The target was the sigma-70 region 4 type 2 domain-containing protein of Mycobacteriaceae, named for a domain found in RNA polymerase sigma factors. The sequence used here may represent only one domain of it.

Target sequence: MTQDEDYEAALRRLPEAHSLAIRLHDAGVAEAVICEYLHIEPESLGTLLDVARRKLDSALHCQRR

The site was a mostly helical surface, and the starting binder was an 80-residue minibinder that met it with helices 1 and 3.

Starting binder: SLRAELIELIKFAIRLRRAPEPVSEEDKEKVVRRHEELREMVEELEKELQGGSEEARRYIRHLKDLLYVAEVSVEEILNN

Modelled complex:
Amino acid sequence: MTQDEDYEAALRRLPEAHSLAIRLHDAGVAEAVICEYLHIEPESLGTLLDVARRKLDSALHCQRR
Amino acid sequence: SLRAELIELIKFAIRLRRAPEPVSEEDKEKVVRRHEELREMVEELEKELQGGSEEARRYIRHLKDLLYVAEVSVEEILNN
Repeated sequence: MTQDEDYEAALRRLPEAHSLAIRLHDAGVAEAVICEYLHIEPESLGTLLDVARRKLDSALHCQRR
Repeated sequence: SLRAELIELIKFAIRLRRAPEPVSEEDKEKVVRRHEELREMVEELEKELQGGSEEARRYIRHLKDLLYVAEVSVEEILNN
């Protein structure tokens, strides 16, 4: 119930590009479209998502307290 | 599907942002209207699926993520 609210709040605390990348990827948007949207090279997406996921996890741990 | 229509709106917004020409007022009105239409459809679907399965709730969450992305794109287009 409140987990969806916590998740959304954590996403909103992230840098915009990181939040957008996670949302697009989780929604199943093709990686080529994600890269066009974010104006990044395809080789950069994996690293961006990796960083974004780590920041999301950190934000979620802070909120769960 | 509603998911596909949201993705198409996002793709349209990408094309507008990348074009060298300024975005026409007609195109600005089109993206605003389409975004509002899709938002209402997601809200109606969320109501219909209220209390539904975890798969239904996950689907709604993904649609809301796509709406969020679309809103960011629309705001960028209107401010350019």

On the target, the site combined nonpolar and aromatic residues, including Tyr7, Leu20, Leu24, Ala27, Val33 and Tyr37, with charged ones such as Asp4, Glu8, Arg12, Glu16, Arg23, Asp26 and Glu36. A loop contributed Gly28 and Val29.

All structures and changes in binding described here were computed, not measured. A script chose each substitution and applied it to the parent sequence, meaning the best design up to that point.

## Design 1: p.Val72His

Per the model, p.Val72His probably enhanced recognition of the target. On binder helix 3, valine had touched only the target's Leu20. Histidine kept that contact and also reached target Glu16 and Tyr37, lying against both and hydrogen bonding to them. A ring with polar nitrogens seemed well suited to this boundary between greasy and polar surface. Elsewhere, binder Arg61 settled against target Tyr7, and the backbone of binder Ser73 gained a hydrogen bond to target Tyr37. This design became the parent sequence.

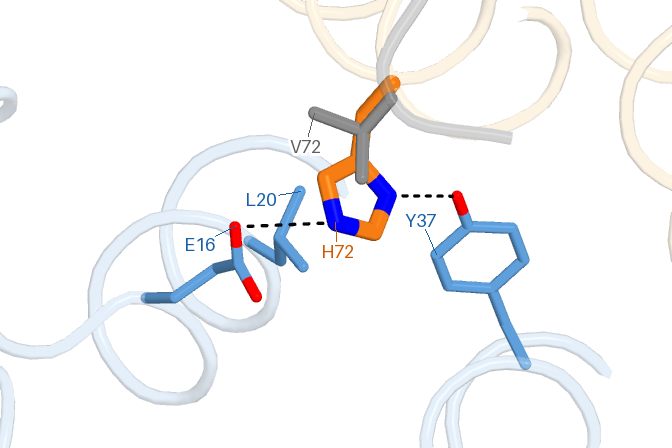
The p.Val72His substitution beside target Glu16, Leu20 and Tyr37, with the old side chain in gray, the new one in orange and target residues in blue. In every panel, a dashed line is a polar contact in that particular model; the text goes by what most predictions agree on, which may be fewer bonds.

## Design 2: p.Glu26Arg

The binder bearing p.Glu26Arg was predicted to stick to the target about as well as the parent sequence. Position 26 lay on binder helix 2, where neither glutamate nor arginine made lasting contact with the target, which probably explained why reversing the charge mattered so little. The substitution was not kept.

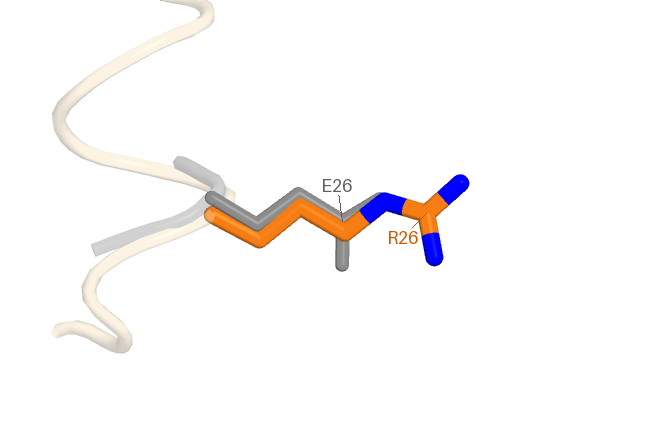
The p.Glu26Arg substitution, with no target residue near enough to be drawn.

## Design 3: p.Tyr68Glu

With p.Tyr68Glu in place, the design was expected to bind less well than the parent sequence. The tyrosine on binder helix 3 had rested against target Arg12, Leu20 and Arg23. Glutamate formed a salt bridge with Arg12 and still touched Arg23, but lost Leu20. Complementary charge apparently could not replace a broad ring lying across these side chains, and tyrosine stayed.

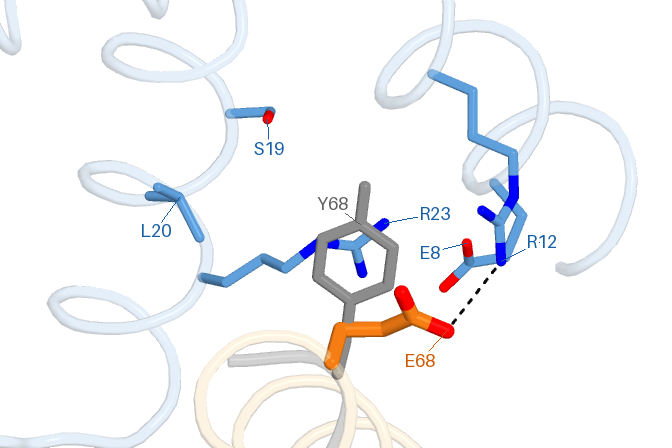
The p.Tyr68Glu substitution among target Glu8, Arg12, Ser19, Leu20 and Arg23.

## Design 4: p.Leu66Glu

The p.Leu66Glu substitution made predicted binding far weaker. Leucine on binder helix 3 had sat against the small, nonpolar Ala27 of the target. The glutamate variant could not be placed reliably, so its contacts were unknown. A plausible cost was that of pulling a charged group out of water and onto a greasy patch. Leucine was retained.

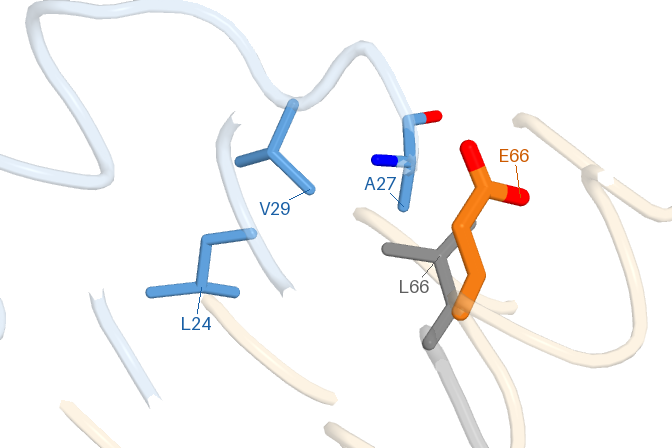
The p.Leu66Glu substitution near target Leu24, Ala27 and Val29.

## Design 5: p.Tyr68Gly

Adding p.Tyr68Gly to the binder was expected to weaken binding greatly. Glycine has no side chain, and the tyrosine's contacts with target Arg12, Leu20 and Arg23 all disappeared. Its flexibility may also have loosened binder helix 3. Both effects would fit a larger loss than with glutamate, which had preserved some contact. The parent sequence stood.

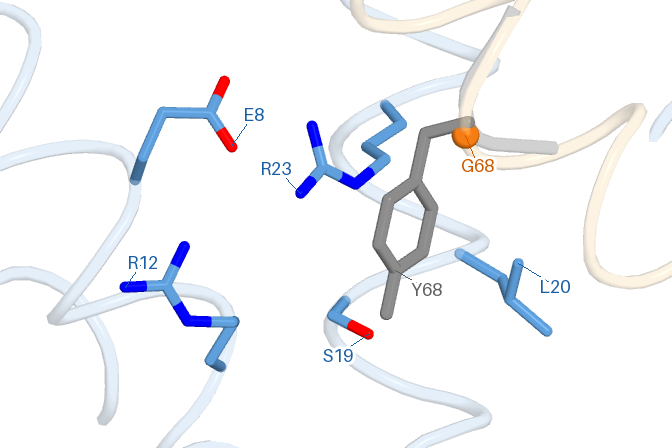
The p.Tyr68Gly substitution with target Glu8, Arg12, Ser19, Leu20 and Arg23.

## Design 6: p.Glu76Lys

According to the model, p.Glu76Lys probably left recognition of the target intact. Near the end of binder helix 3, glutamate had only grazed target Tyr37, and lysine merely brushed target Glu16. Binder Arg17 also lost its hydrogen bond to the backbone of target Tyr37. The position seemed too peripheral for opposite charges to bring a net gain, and lysine was not carried forward.

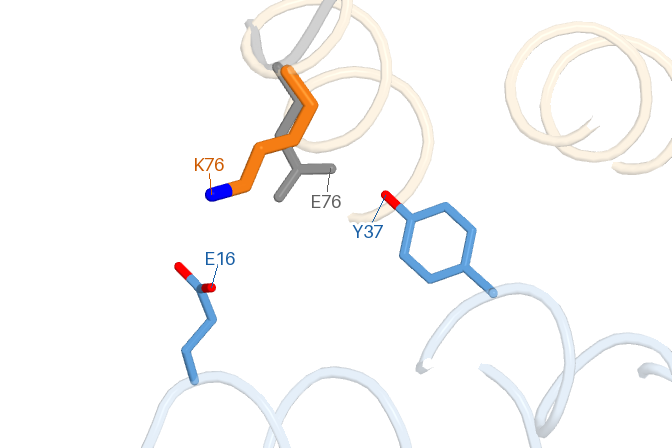
The p.Glu76Lys substitution alongside target Glu16 and Tyr37.

## Design 7: p.Arg17Tyr

When p.Arg17Tyr went in, the parent sequence remained the better predicted binder and was kept. Arginine had reached from binder helix 1 to hydrogen bond with the backbone of target Tyr37, whereas the stiffer tyrosine found no stable partner. Binder Arg18 picked up a contact with target His39, but binder His72 no longer leaned on Tyr37, and binder Ser73 lost its backbone hydrogen bond to it. Since the Arg17 bond had vanished in the previous design without evident cost, this wider loosening may have mattered more.

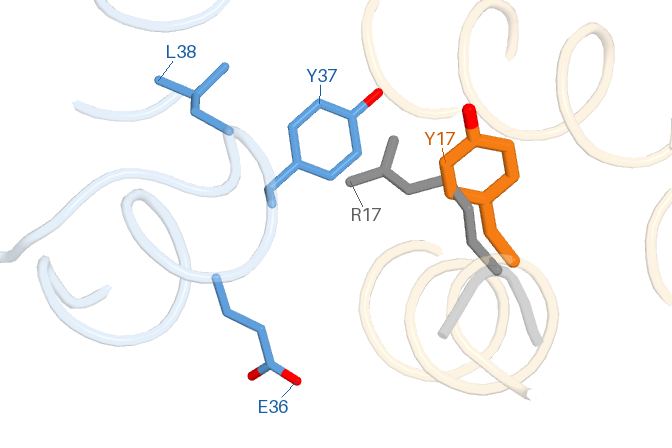
The p.Arg17Tyr substitution next to target Glu36, Tyr37 and Leu38.

## Design 8: p.Ile10Phe

The p.Ile10Phe substitution made modelled binding much weaker. Isoleucine on binder helix 1 had touched target Tyr37, and phenylalanine reached target Leu24 and Val33 as well. On helix 3, however, binder Val69 lost its backbone hydrogen bond to Tyr37, and binder His72 lost its close fit against target Leu20 and Tyr37. The bulky ring probably won its own contacts by crowding the neighboring helix out of position. Isoleucine stayed.

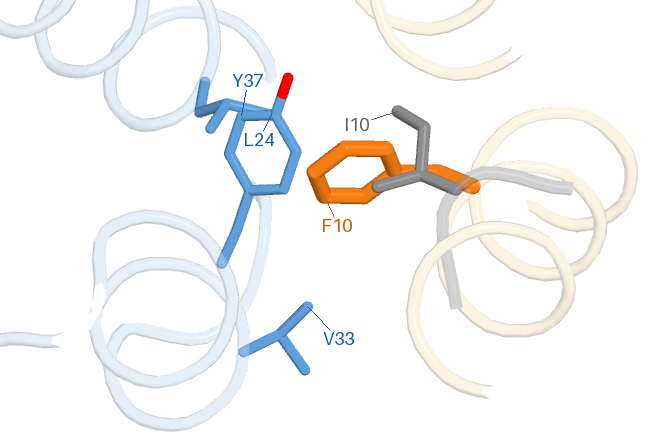
The p.Ile10Phe substitution facing target Leu24, Val33 and Tyr37.

## Design 9: p.Val69Ala

Adding p.Val69Ala was predicted to make little difference to binding. Valine on binder helix 3 had nestled among target Leu20, Arg23, Leu24 and Tyr37. Alanine still touched Leu24 and Tyr37 and kept the hydrogen bond from its own backbone to Tyr37. Binder His72 and Ser73 lost interactions with that tyrosine, while binder Arg17 gained a hydrogen bond to the backbone of target Glu36. The contacts did not fully explain why these losses were tolerated. The parent sequence kept valine.

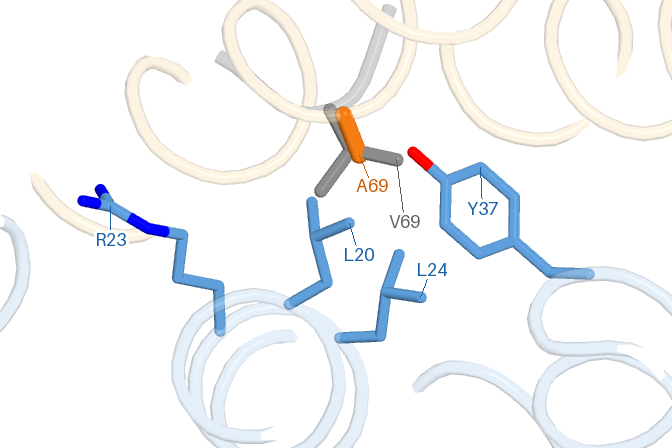
The p.Val69Ala substitution among target Leu20, Arg23, Leu24 and Tyr37.

## Design 10: p.Ile14His

Per the model, p.Ile14His probably impaired recognition of the target severely. Isoleucine on binder helix 1 had lain against target Glu36 and Tyr37. Histidine still touched Tyr37 and hydrogen bonded to the Glu36 backbone, but Tyr37 lost its packing with binder His72 and its bond to the backbone of binder Ser73. Similar losses had been tolerated in the previous design, so the exchange of a branched, greasy side chain for a polar ring was perhaps the larger problem. The substitution was discarded.

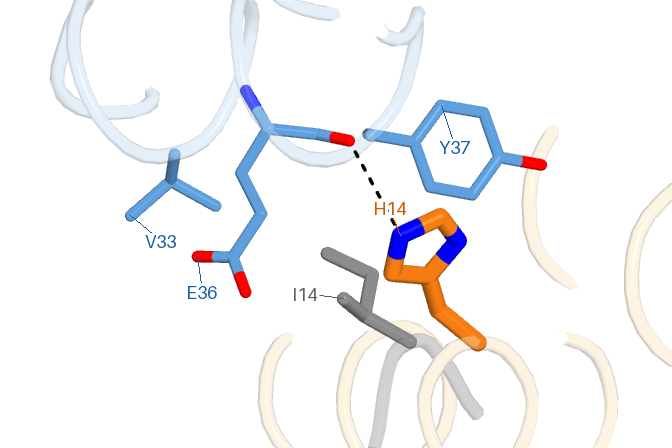
The p.Ile14His substitution beside target Val33, Glu36 and Tyr37.

## Design 11: p.Tyr68Gln

The binder bearing p.Tyr68Gln was predicted to stick less well than the parent sequence. Glutamine held on to target Arg23 but gave up Arg12 and Leu20, and binder Arg61 slipped off target Tyr7. A neutral replacement had now fallen short just as the acidic one had, which suggested that the missing aromatic surface was the shared cause. Tyrosine again stayed.

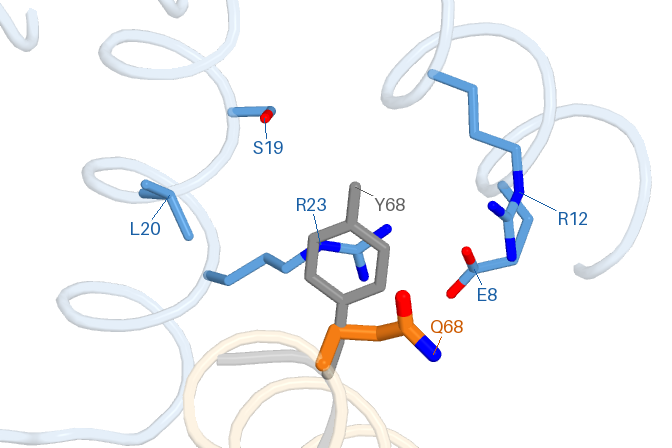
The p.Tyr68Gln substitution near target Glu8, Arg12, Ser19, Leu20 and Arg23.

## Design 12: p.Val69Leu

Once p.Val69Leu was introduced, the parent sequence was by far the better binder in the prediction. Valine had fitted between target Leu20, Arg23, Leu24 and Tyr37, but leucine yielded no trustworthy bound arrangement. Together with the tolerated alanine, this pointed to a size limit: a longer side chain may have kept the binder's backbone from approaching Tyr37. Leucine was dropped.

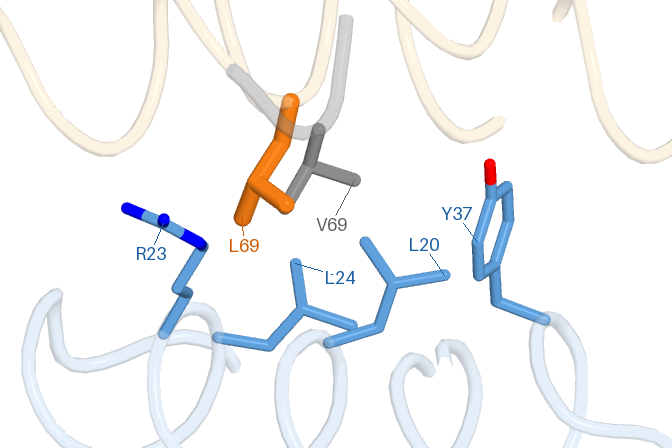
The p.Val69Leu substitution with target Leu20, Arg23, Leu24 and Tyr37.

## Design 13: p.Leu66Trp

The p.Leu66Trp substitution made computed binding far weaker. Leucine had covered target Ala27, whereas the tryptophan complex was too uncertain for its contacts to be read. An alanine lets an opposing helix come close, so there may have been little room for a large indole ring. With glutamate also disfavored, the position appeared to need both moderate size and nonpolar character. The parent sequence was unchanged.

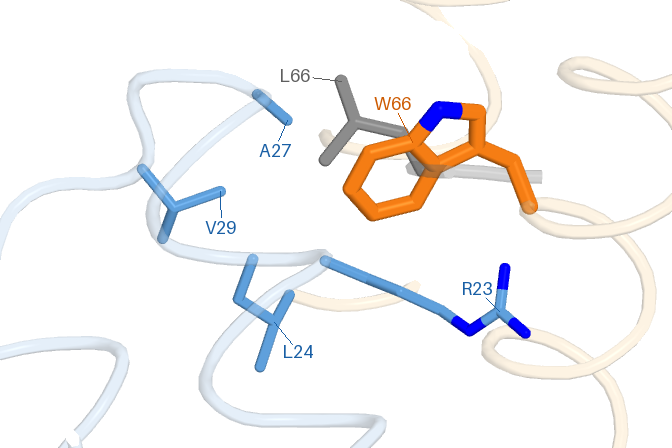
The p.Leu66Trp substitution opposite target Arg23, Leu24, Ala27 and Val29.

## Design 14: p.Asp65Arg

Adding p.Asp65Arg was expected to leave binding about the same. Aspartate on binder helix 3 had formed a salt bridge with target Arg23 while sitting near the like charges of target Glu8 and Asp26. Arginine paired with Asp26 instead and lay against target Tyr7 and Arg23, while binder Arg61 lost its contact with Tyr7. In this mixed patch, either charge probably met both attraction and repulsion. Arginine was not adopted.

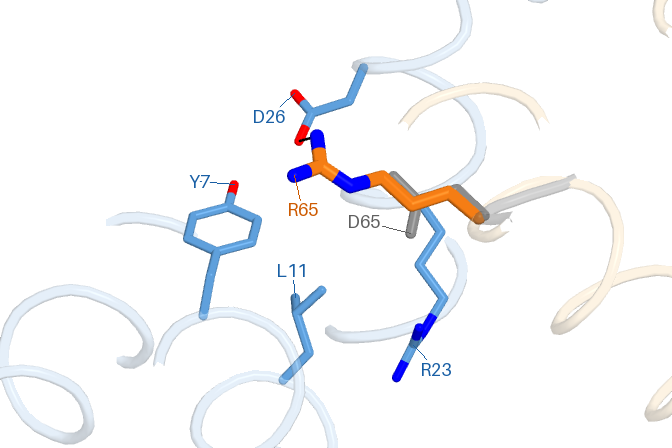
The p.Asp65Arg substitution among target Tyr7, Leu11, Arg23 and Asp26.

## Design 15: p.Arg61Ser

In the model, p.Arg61Ser probably impaired recognition of the target. Arginine on binder helix 3 had made a salt bridge with target Asp4 and rested on target Tyr7. Serine maintained no contact with the target, presumably because it lacked both the reach and the charge. The parent sequence kept arginine.

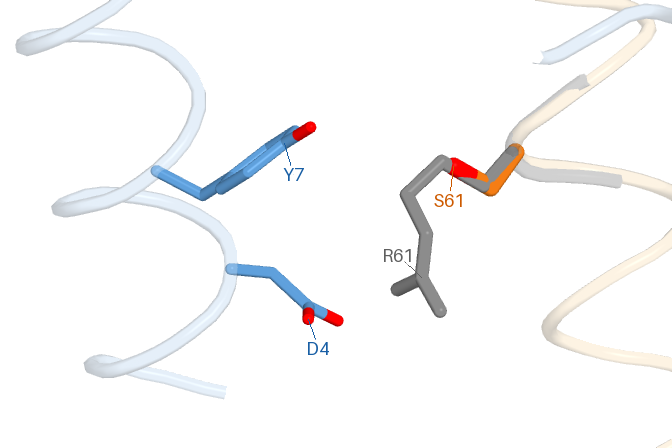
The p.Arg61Ser substitution alongside target Asp4 and Tyr7.

## Design 16: p.Asp65Asn

With p.Asp65Asn in place, the design was predicted to outperform the parent sequence as a binder. Asparagine gave up the salt bridge to target Arg23 but hydrogen bonded to both Arg23 and target Tyr7, fitting closely against each. Binder His62 stopped leaning on target Asp26. A neutral amide of nearly the same shape probably preserved polar bonding while escaping repulsion from target Glu8 and Asp26, and without setting a positive charge beside Arg23. This design became the parent sequence.

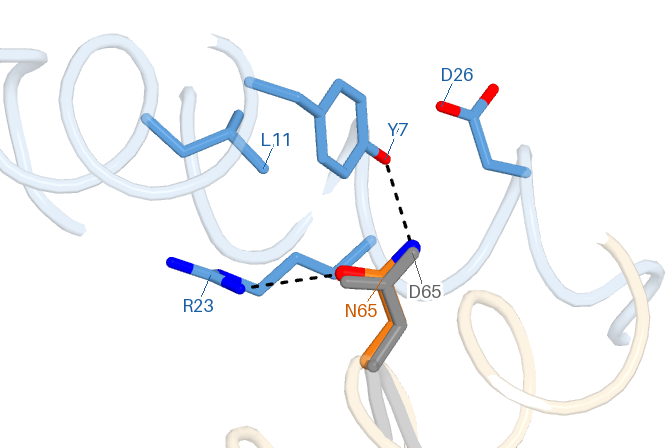
The p.Asp65Asn substitution among target Tyr7, Leu11, Arg23 and Asp26.

## Design 17: p.Ser53Gly

The binder bearing p.Ser53Gly was computed to stick about as well as the parent sequence. Position 53 lay in a binder loop, and neither residue engaged the target consistently. Extra flexibility there seemed to matter little, and serine was kept.

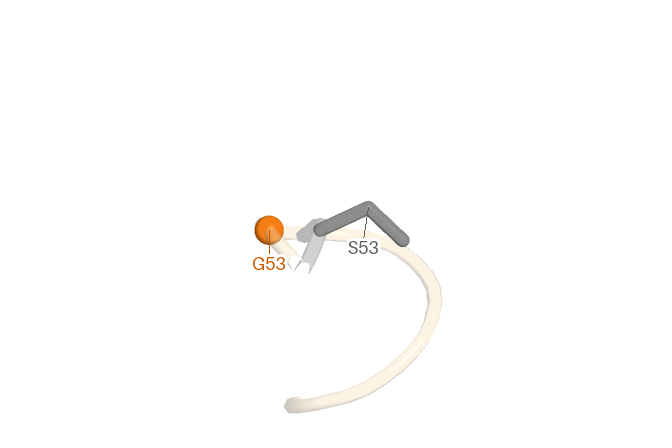
The p.Ser53Gly substitution, with no target residue close enough to show.

## The resulting binder

The best design overall carried p.Asp65Asn/p.Val72His and was predicted to bind far better than the starting binder, with a confidently modelled interface.

Final binder: SLRAELIELIKFAIRLRRAPEPVSEEDKEKVVRRHEELREMVEELEKELQGGSEEARRYIRHLKNLLYVAEHSVEEILNN

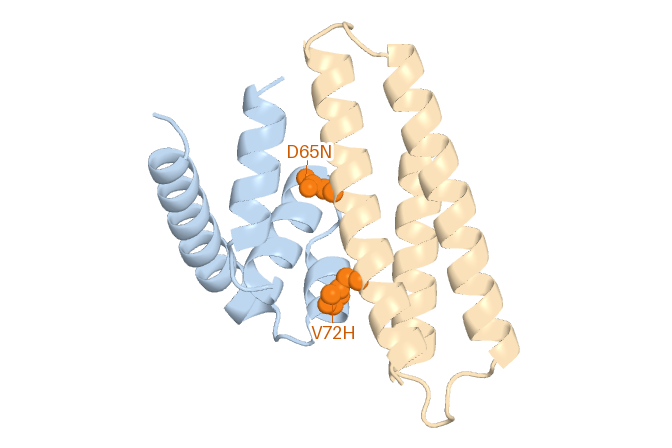
The whole final complex, with the target in pale blue, the binder in pale orange and the side chains changed by p.Asp65Asn/p.Val72His as orange spheres.

## What this target wanted from a binder

The predictions favored a closely fitted nonpolar core, with binder helices 1 and 3 converging on target Tyr37. Isoleucine was preferred to phenylalanine at binder position 10 and to histidine at 14. Binder position 66 favored leucine over target Ala27, position 69 a side chain as small as valine or alanine, and position 68 a tyrosine spanning target Arg12, Leu20 and Arg23.

Around that core, the predicted gains came from polar side chains that could both pack and hydrogen bond: histidine at binder position 72, between target Glu16 and Tyr37, and neutral asparagine at 65, amid mixed charges. Long arginines were favored at binder positions 17 and 61, reaching the target's Tyr37 backbone and Asp4, respectively.

The predictions argued against extra bulk at binder positions 10, 66 and 69, a negative charge at 66, a polar ring at 14, and removal of the ring at 68. Substitutions at the fringe or away from the site brought no gain, and a new contact was no guarantee of stronger predicted binding when existing packing was lost along with it.